# Shaping a minibinder against a DUF6692 domain protein

The starting design was a 78-residue, four-helix minibinder that lay across a patch of strands and loops on its target, a DUF6692 domain-containing protein from Alphaproteobacteria.

Target sequence: MKTTFILATGLALALAGCNQNTAIGNDREAQLDPPAEASPIEPASSALQNISTALVKPETMSDADVLAIGGKEGRCVFRLTEVGYPTFVYEPGSQGFIKLNGKLIPVSAAGTDRYTSGDLLVTTRLLDDEGNAGLQAQELIVVPPGAGDELGYRGYSICDQ

Starting design: SNLEKWIKIMDLRDEFRKEAKKLPGMKSELISQIERIAAQKAGGDLDKRIRYLKELLEAAKKGSAEAVLREVERILAQ

Structure prediction before any mutation:
Amino acid sequence: MKTTFILATGLALALAGCNQNTAIGNDREAQLDPPAEASPIEPASSALQNISTALVKPETMSDADVLAIGGKEGRCVFRLTEVGYPTFVYEPGSQGFIKLNGKLIPVSAAGTDRYTSGDLLVTTRLLDDEGNAGLQAQELIVVPPGAGDELGYRGYSICDQ
Amino acid sequence: SNLEKWIKIMDLRDEFRKEAKKLPGMKSELISQIERIAAQKAGGDLDKRIRYLKELLEAAKKGSAEAVLREVERILAQ
């Protein structure tokens, strides 16, 4: 059958050591790269040292980042978009990890929907609307150490069942 | 400390939103605009921010959107 030869030609490099890294046609190159290293885990006092409050920004966690913080199992995940990689992974009322400026920052509960690392404050609040597929719309609020204003980001959360 | 003031600010914002949402005509978008006005007029002075939020909360507890909007005009005039 002619379809078999076309697939065999397109997959000539694909059969050895296939994995689940990508689903793109010539994505075998991504499977040959070394795994990305996790970002450092640091308290805010170290992670944000010498960073102007205006330059603090939330970032998305890679798969390596998520593994380094102990995974998403039994946790809530906040994303800046409806789908994609998380920015804040947390256990409500307990602890979490936020990725800021290339660092994974552990934070501890400091009240309802309040999380801190030193003078860094991270908070969430529910928004009135839902995202697609029943995602909970939330605002992530980041107050860097020494800030005069907060940084607010609309996003979506889901908690593992 | 600044962290203590920020926690107070976030508590007051949550309380203001809770009380303001009970008022007819107070939509979430308008409440968010009012919060931004208070932030902007405070100009990074956390004590001013706390004062404005306390005044807005007291207006919301009086039970009318008109009282809240009057307080917004007072803040804008400062």

Helix 1 made most of the contacts. Its L3, I7 and M10 rested on a strand surface that included the target's T116, L121, T123 and I141, while its W6 lay against the target's V143 and A147–E150 loop. Around them, binder side chains formed salt bridges with the target's R114, R125, D128 and E150. All the structures and binding outcomes described here were computed, and none was measured.

## The periphery and the strand surface

Trial 1 combined E4P in helix 1 with R74K in helix 4, and the pair was expected to help. Neither position touched the target steadily, before or after. Elsewhere, the binder's S1 gained a hydrogen bond to the target's D119, and its R36 a salt bridge to the target's D149. Any benefit was probably indirect and could not be assigned to either substitution. Both were carried forward.

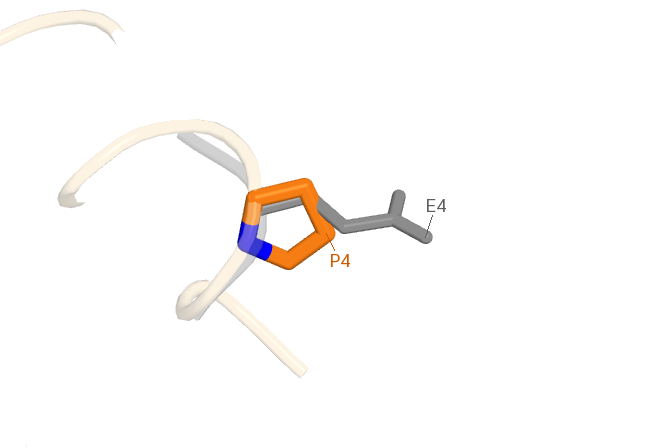
E4P, with no target residue near enough to draw; close-ups show old side chains in gray, new ones in orange and target residues in blue. Only one of the repeated predictions is pictured each time, with dashes for its possible hydrogen bonds; only those that persist from model to model count as bonds in the text.

With I7V in helix 1, trial 2 was inferior by the score to the best design so far. Isoleucine had packed against the target's L121, whereas valine only grazed L121 and R114. Being one carbon smaller, it probably covered this surface less well.

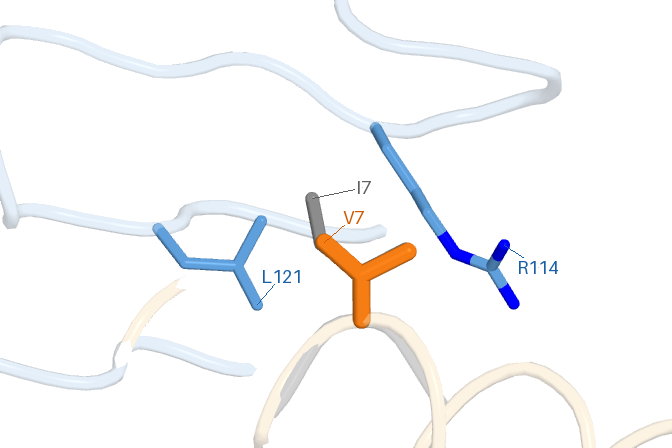
I7V beside the target's R114 and L121.

Trial 3 made M10F, a turn further along, and the modelled interaction got weaker. Methionine had touched the target's R114, T123, I141 and E150, with a backbone hydrogen bond to R114. Phenylalanine kept T123 and I141 but traded the rest for L121 and V143, and the binder's E35 lost its salt bridge to the target's R125. A rigid ring may have fitted this spot less well than a flexible chain.

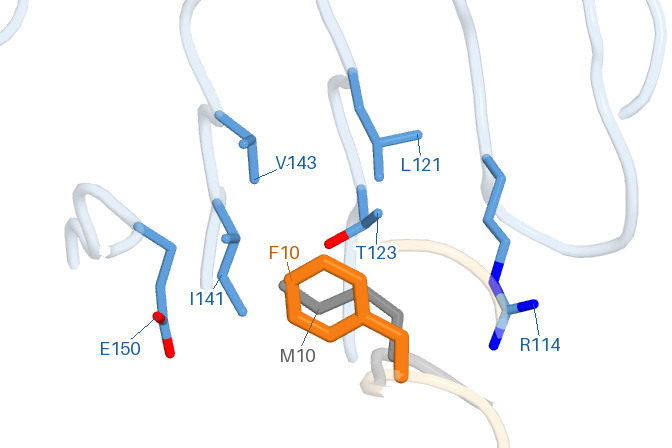
M10F among the target's R114, L121, T123, I141, V143 and E150.

## The acidic loop and the tip of helix 1

R49H in helix 3, trial 4, left predicted binding about the same and was not kept. Arginine had formed salt bridges with the target's D149 and E150, while histidine made no steady contact. The bridges from the binder's R13 and R36 to the target's E139 and D149 went too, suggesting that these charge pairs were not all essential.

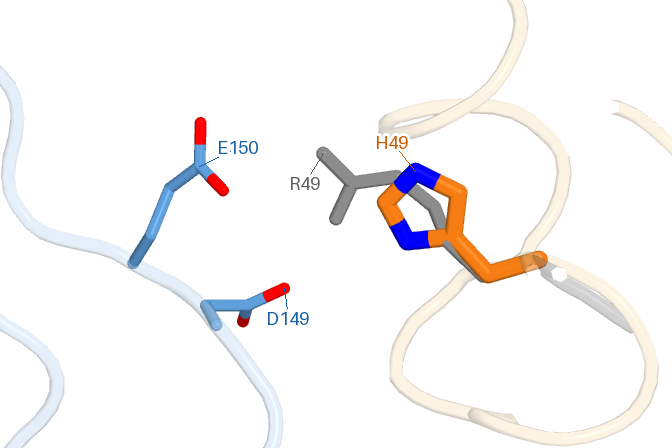
R49H near the target's D149 and E150.

Trial 5 tried L46F, also in helix 3, with no clear change in the score. Leucine had only brushed the target's G148, and phenylalanine packed against it. The added contact apparently offered little, and leucine stayed.

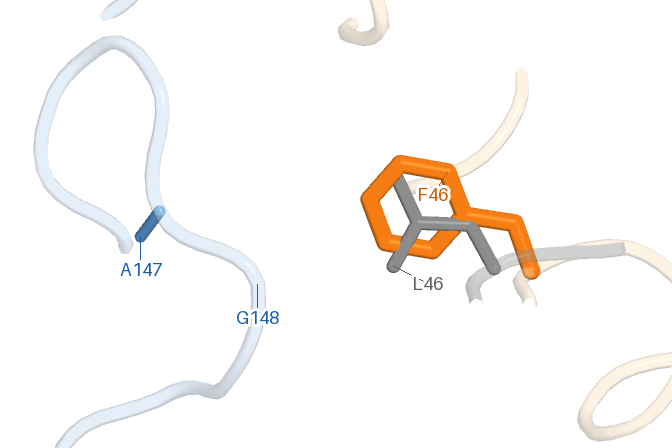
L46F beside the target's A147 and G148.

In trial 6, L3S near the start of helix 1 was expected to hurt. Leucine had rested on the target's T116 and L121, whereas serine made a hydrogen bond to the backbone of the target's G118. An exposed hydrogen bond, competing with water, was probably poor payment for the lost nonpolar packing.

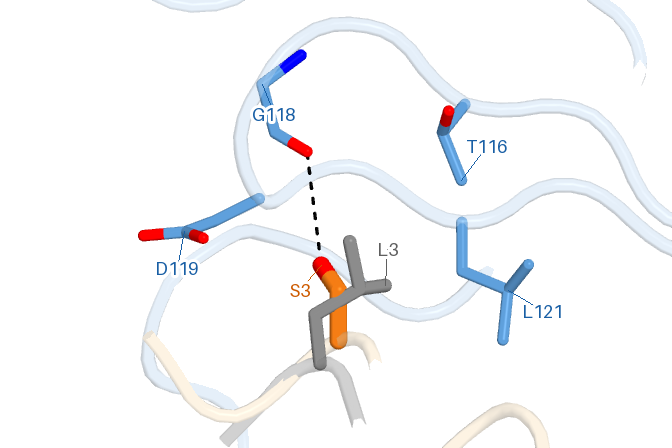
L3S with the target's T116, G118, D119 and L121.

Trial 7, R49M, was expected to be a weaker binder. Methionine gave up the salt bridges to the target's D149 and E150, and the binder's R13 and R36 each lost one as well. Histidine had shed the same bridges without a clear penalty, so the contacts did not explain the difference.

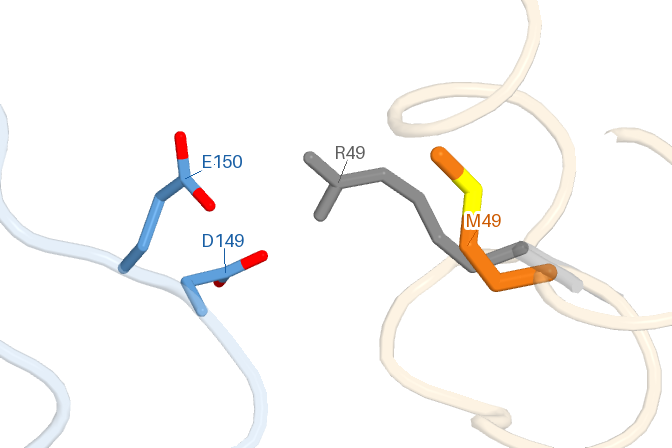
R49M near the target's D149 and E150.

Trial 8 paired R13Y in helix 1 with A39T in helix 2 and was inferior by the score. Tyrosine removed a positive charge from beside the target's R125, but it replaced salt bridges to the target's E139 and E150 with a faint touch on E150. Threonine lost alanine's light contact with the target's D149, and the binder's R36 also let go of D149. The lost charge pairs may have mattered, though neither substitution was tested alone.

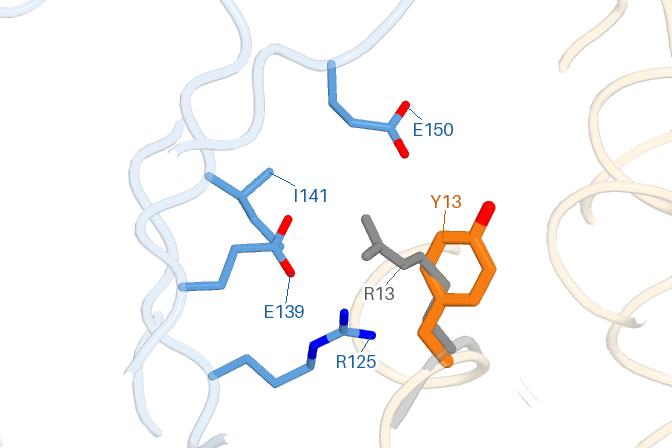
R13Y among the target's R125, E139, I141 and E150.

The modelled interaction got weaker with W6F in trial 9. The helix 1 tryptophan had packed against the target's V143, G148, D149 and E150 and donated a hydrogen bond to the backbone of A147. Phenylalanine kept much of the packing but lost E150 and the hydrogen bond. The indole's breadth and its NH group probably both suited this loop.

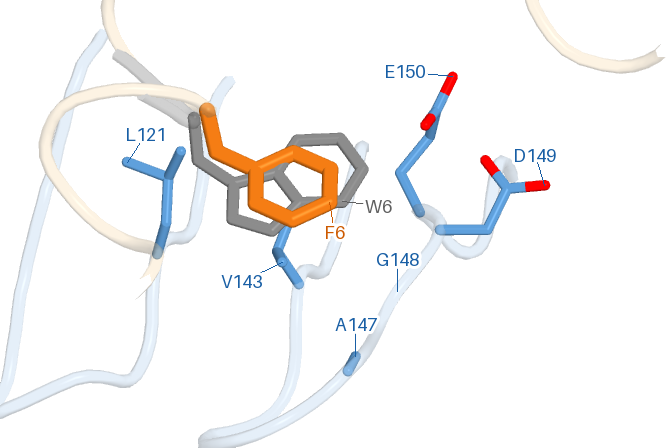
W6F against the target's L121, V143 and A147–E150 loop.

Trial 10 brought together R36M in helix 2 and L46A in helix 3, and was expected to hurt greatly. The binder lost arginine's salt bridge to the target's D149 and leucine's light touch on the target's G148, with nothing steady in return. That bridge had vanished harmlessly in trial 4, so it seemed an incomplete explanation. Shrinking the leucine might also have loosened the binder's own packing.

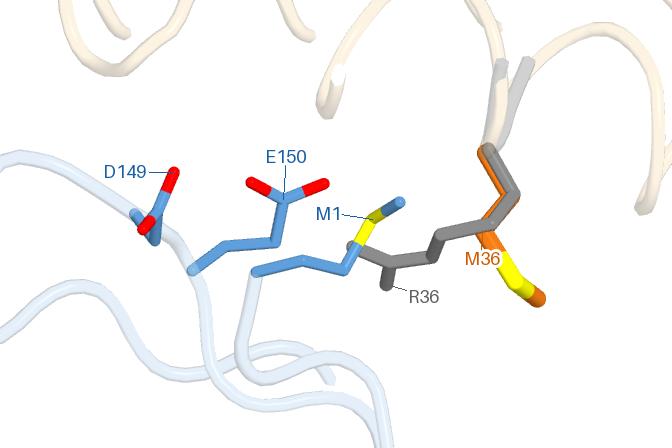
R36M with the target's M1, D149 and E150.

W6S, trial 11, was expected to be a far weaker binder. The model could no longer place the binder reliably, so no new contacts could be read. Serine was presumably much too small to replace a ring system that had spanned the target's V143 and the neighbouring loop.

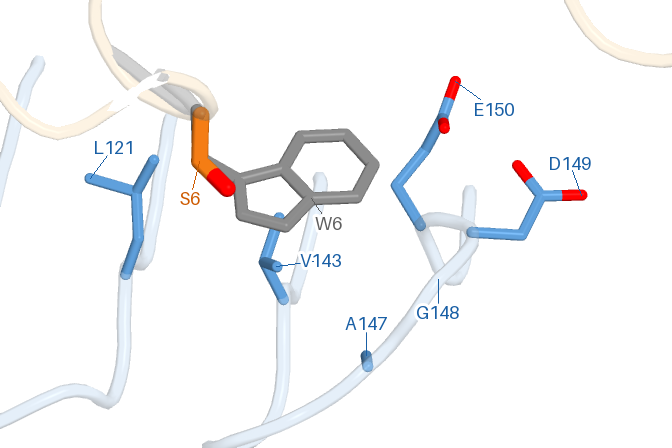
W6S laid onto the earlier design's pose, with the target's L121, V143 and A147–E150.

## The charged rim and the face of helix 1

Trial 12 made E35D in helix 2 and was superior by the score. Glutamate had formed a salt bridge with the target's R125, while the shorter aspartate lost it and sat near the target's like-charged E150. These contacts did not explain the gain. Small shifts elsewhere may have contributed: the binder's R13 no longer sat close to R125, its L46 settled against the target's G148, and its M10 exchanged the target's I141 and E150 for L121. E35D joined the best design so far.

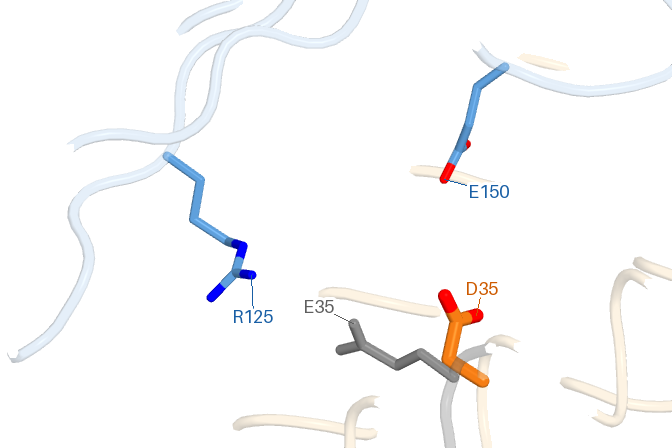
E35D with the target's R125 and E150.

With I7F in trial 13, the modelled interaction got stronger. In the design carrying D35, isoleucine had no steady hold on the target, but phenylalanine packed against the target's R114 and L121. An aromatic ring can lie along an arginine while also covering a leucine, and this extra reach plausibly accounted for the gain. I7F was kept, although the binder's M10 lost contacts with the target's R114 and T123.

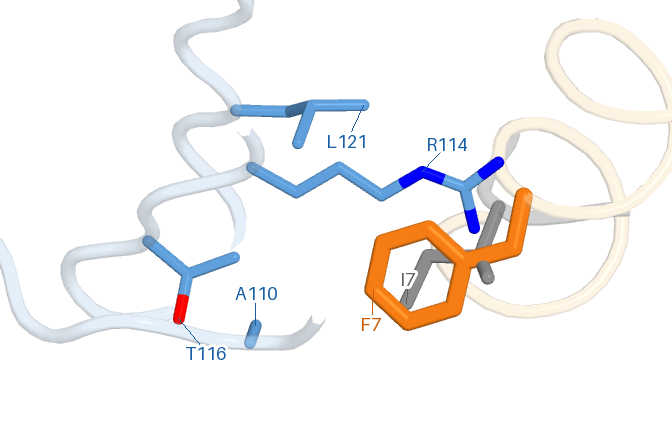
I7F among the target's A110, R114, T116 and L121.

Trial 14 combined W6Y with G44Y, in the loop before helix 3, and was far inferior by the score. No trustworthy bound arrangement emerged. Tyrosine may have failed to reproduce tryptophan's fit and its hydrogen bond to the target's A147. A bulky residue could also have strained the binder's loop, where glycine had just reached the target's G148. The two effects could not be separated.

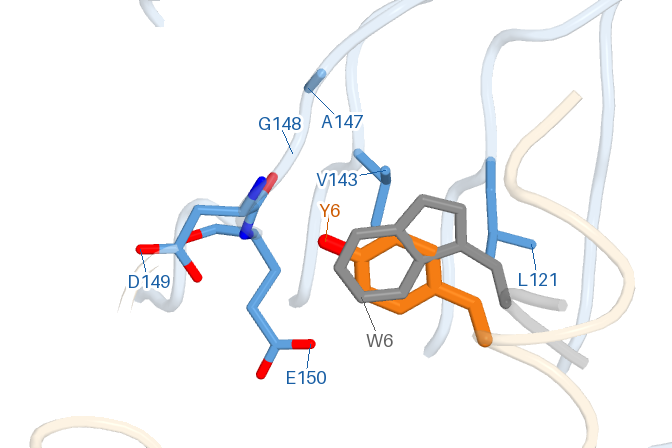
W6Y with the target's L121, V143 and A147–E150 loop.

R17S in helix 1 and A39M in helix 2, together in trial 15, were expected to hurt badly. Arginine had formed a salt bridge with the target's E139 and packed against the target's R125 despite their shared charge. Serine only grazed R125, and the binder's R13 took over the bridge. Methionine lightly touched the target's D149 and E150, while the binder's R36 and R49 both lost D149. Either site could have been responsible.

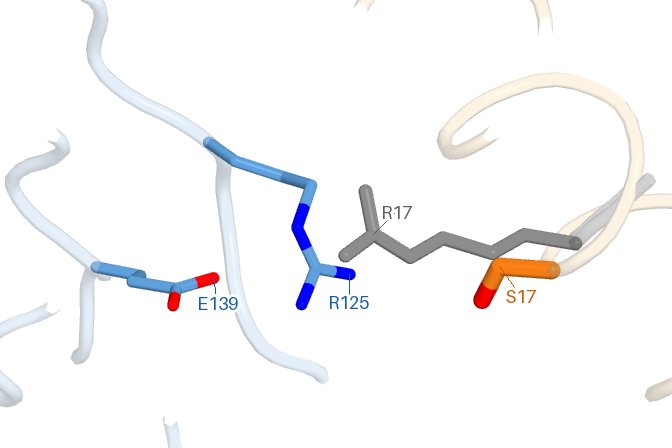
R17S near the target's R125 and E139.

Trial 16, F7K, was expected to be a much weaker binder. Where the ring had packed against the target's R114 and L121, lysine only skimmed R114 and A110. It probably sacrificed nonpolar coverage while bringing a positive charge toward an arginine.

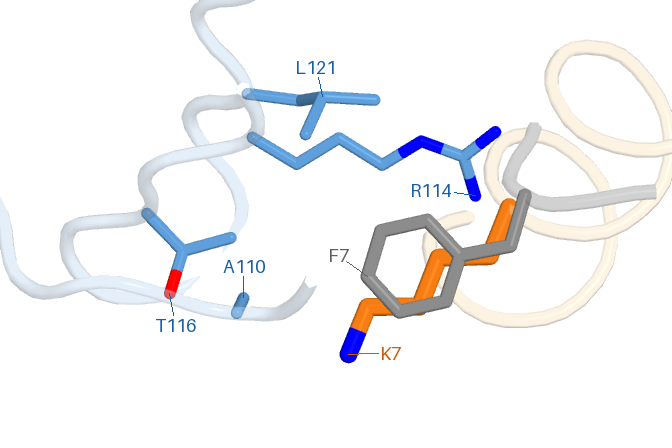
F7K among the target's A110, R114, T116 and L121.

L3I in trial 17 left the modelled interaction essentially unchanged. Leucine had been resting on the target's T116 and D119, and isoleucine rested on D119 and L121. Its helix 1 neighbours picked up contacts without a clear benefit. Either branched nonpolar side chain seemed to serve, and leucine was retained.

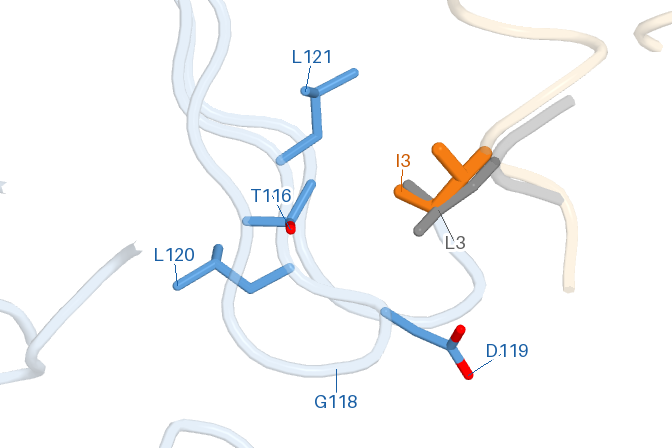
L3I beside the target's T116, G118, D119, L120 and L121.

Trial 18 joined R17I with S28R in helix 2, and the modelled interaction got weaker. Isoleucine lost the salt bridge to the target's E139 and scarcely reached R125. The new arginine gave up serine's hydrogen bond to the target's D128 and, rather than pairing with that acid, merely brushed L127. Either loss could have contributed.

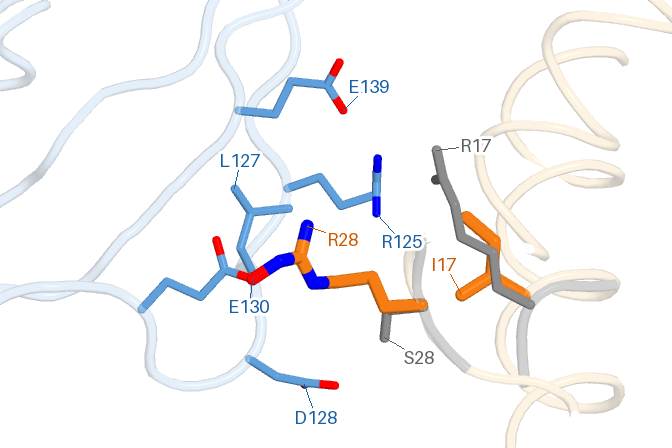
R17I and S28R near the target's R125, L127, D128, E130 and E139.

F7D and M10E, combined in trial 19, were far inferior by the score. The model found no dependable placement for the binder. Phenylalanine had packed against the target's R114 and L121, and methionine had loosely covered the adjoining strands. Two carboxylates on this largely nonpolar patch were probably costly to strip of water, even with R114 nearby.

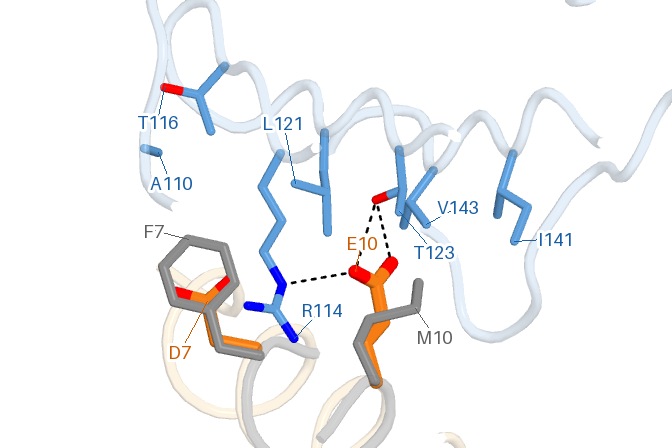
F7D and M10E with the target's A110, R114, T116, L121, T123, I141 and V143.

## What this target wants from a binder

The best design overall came from trial 13 and carried E4P, I7F, E35D and R74K. It was expected to be a far stronger binder than the starting design, and its interface was predicted with confidence.

Final design: SNLPKWFKIMDLRDEFRKEAKKLPGMKSELISQIDRIAAQKAGGDLDKRIRYLKELLEAAKKGSAEAVLREVEKILAQ

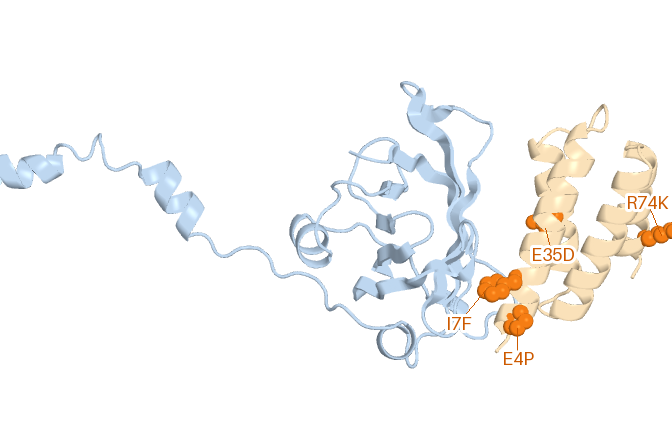
The final complex, with the target in pale blue, the binder in pale orange and the side chains that differ from the start as orange spheres.

The predictions favored a nonpolar face on helix 1. Binder position 6 did best as tryptophan, covering the target's V143 and acidic loop and hydrogen bonding to the A147 backbone. Position 7 favored phenylalanine against the target's R114 and L121, position 3 accepted leucine or isoleucine, and position 10 preferred methionine to phenylalanine.

Around that face, the favored design paired the binder's D11 with the target's R114, and its K21 and S28 with the target's D128. Its R13, R17, R36 and R49 met the target's E139, D149 and E150. The evidence for any single pair was limited: the arginines were mostly changed alongside other residues, histidine was tolerated at position 49, and position 35 did better as aspartate without its salt bridge.

Above all, the predictions argued against shrinking the side chains at binder positions 3, 6 and 7, or placing charge in the middle of the helix 1 face.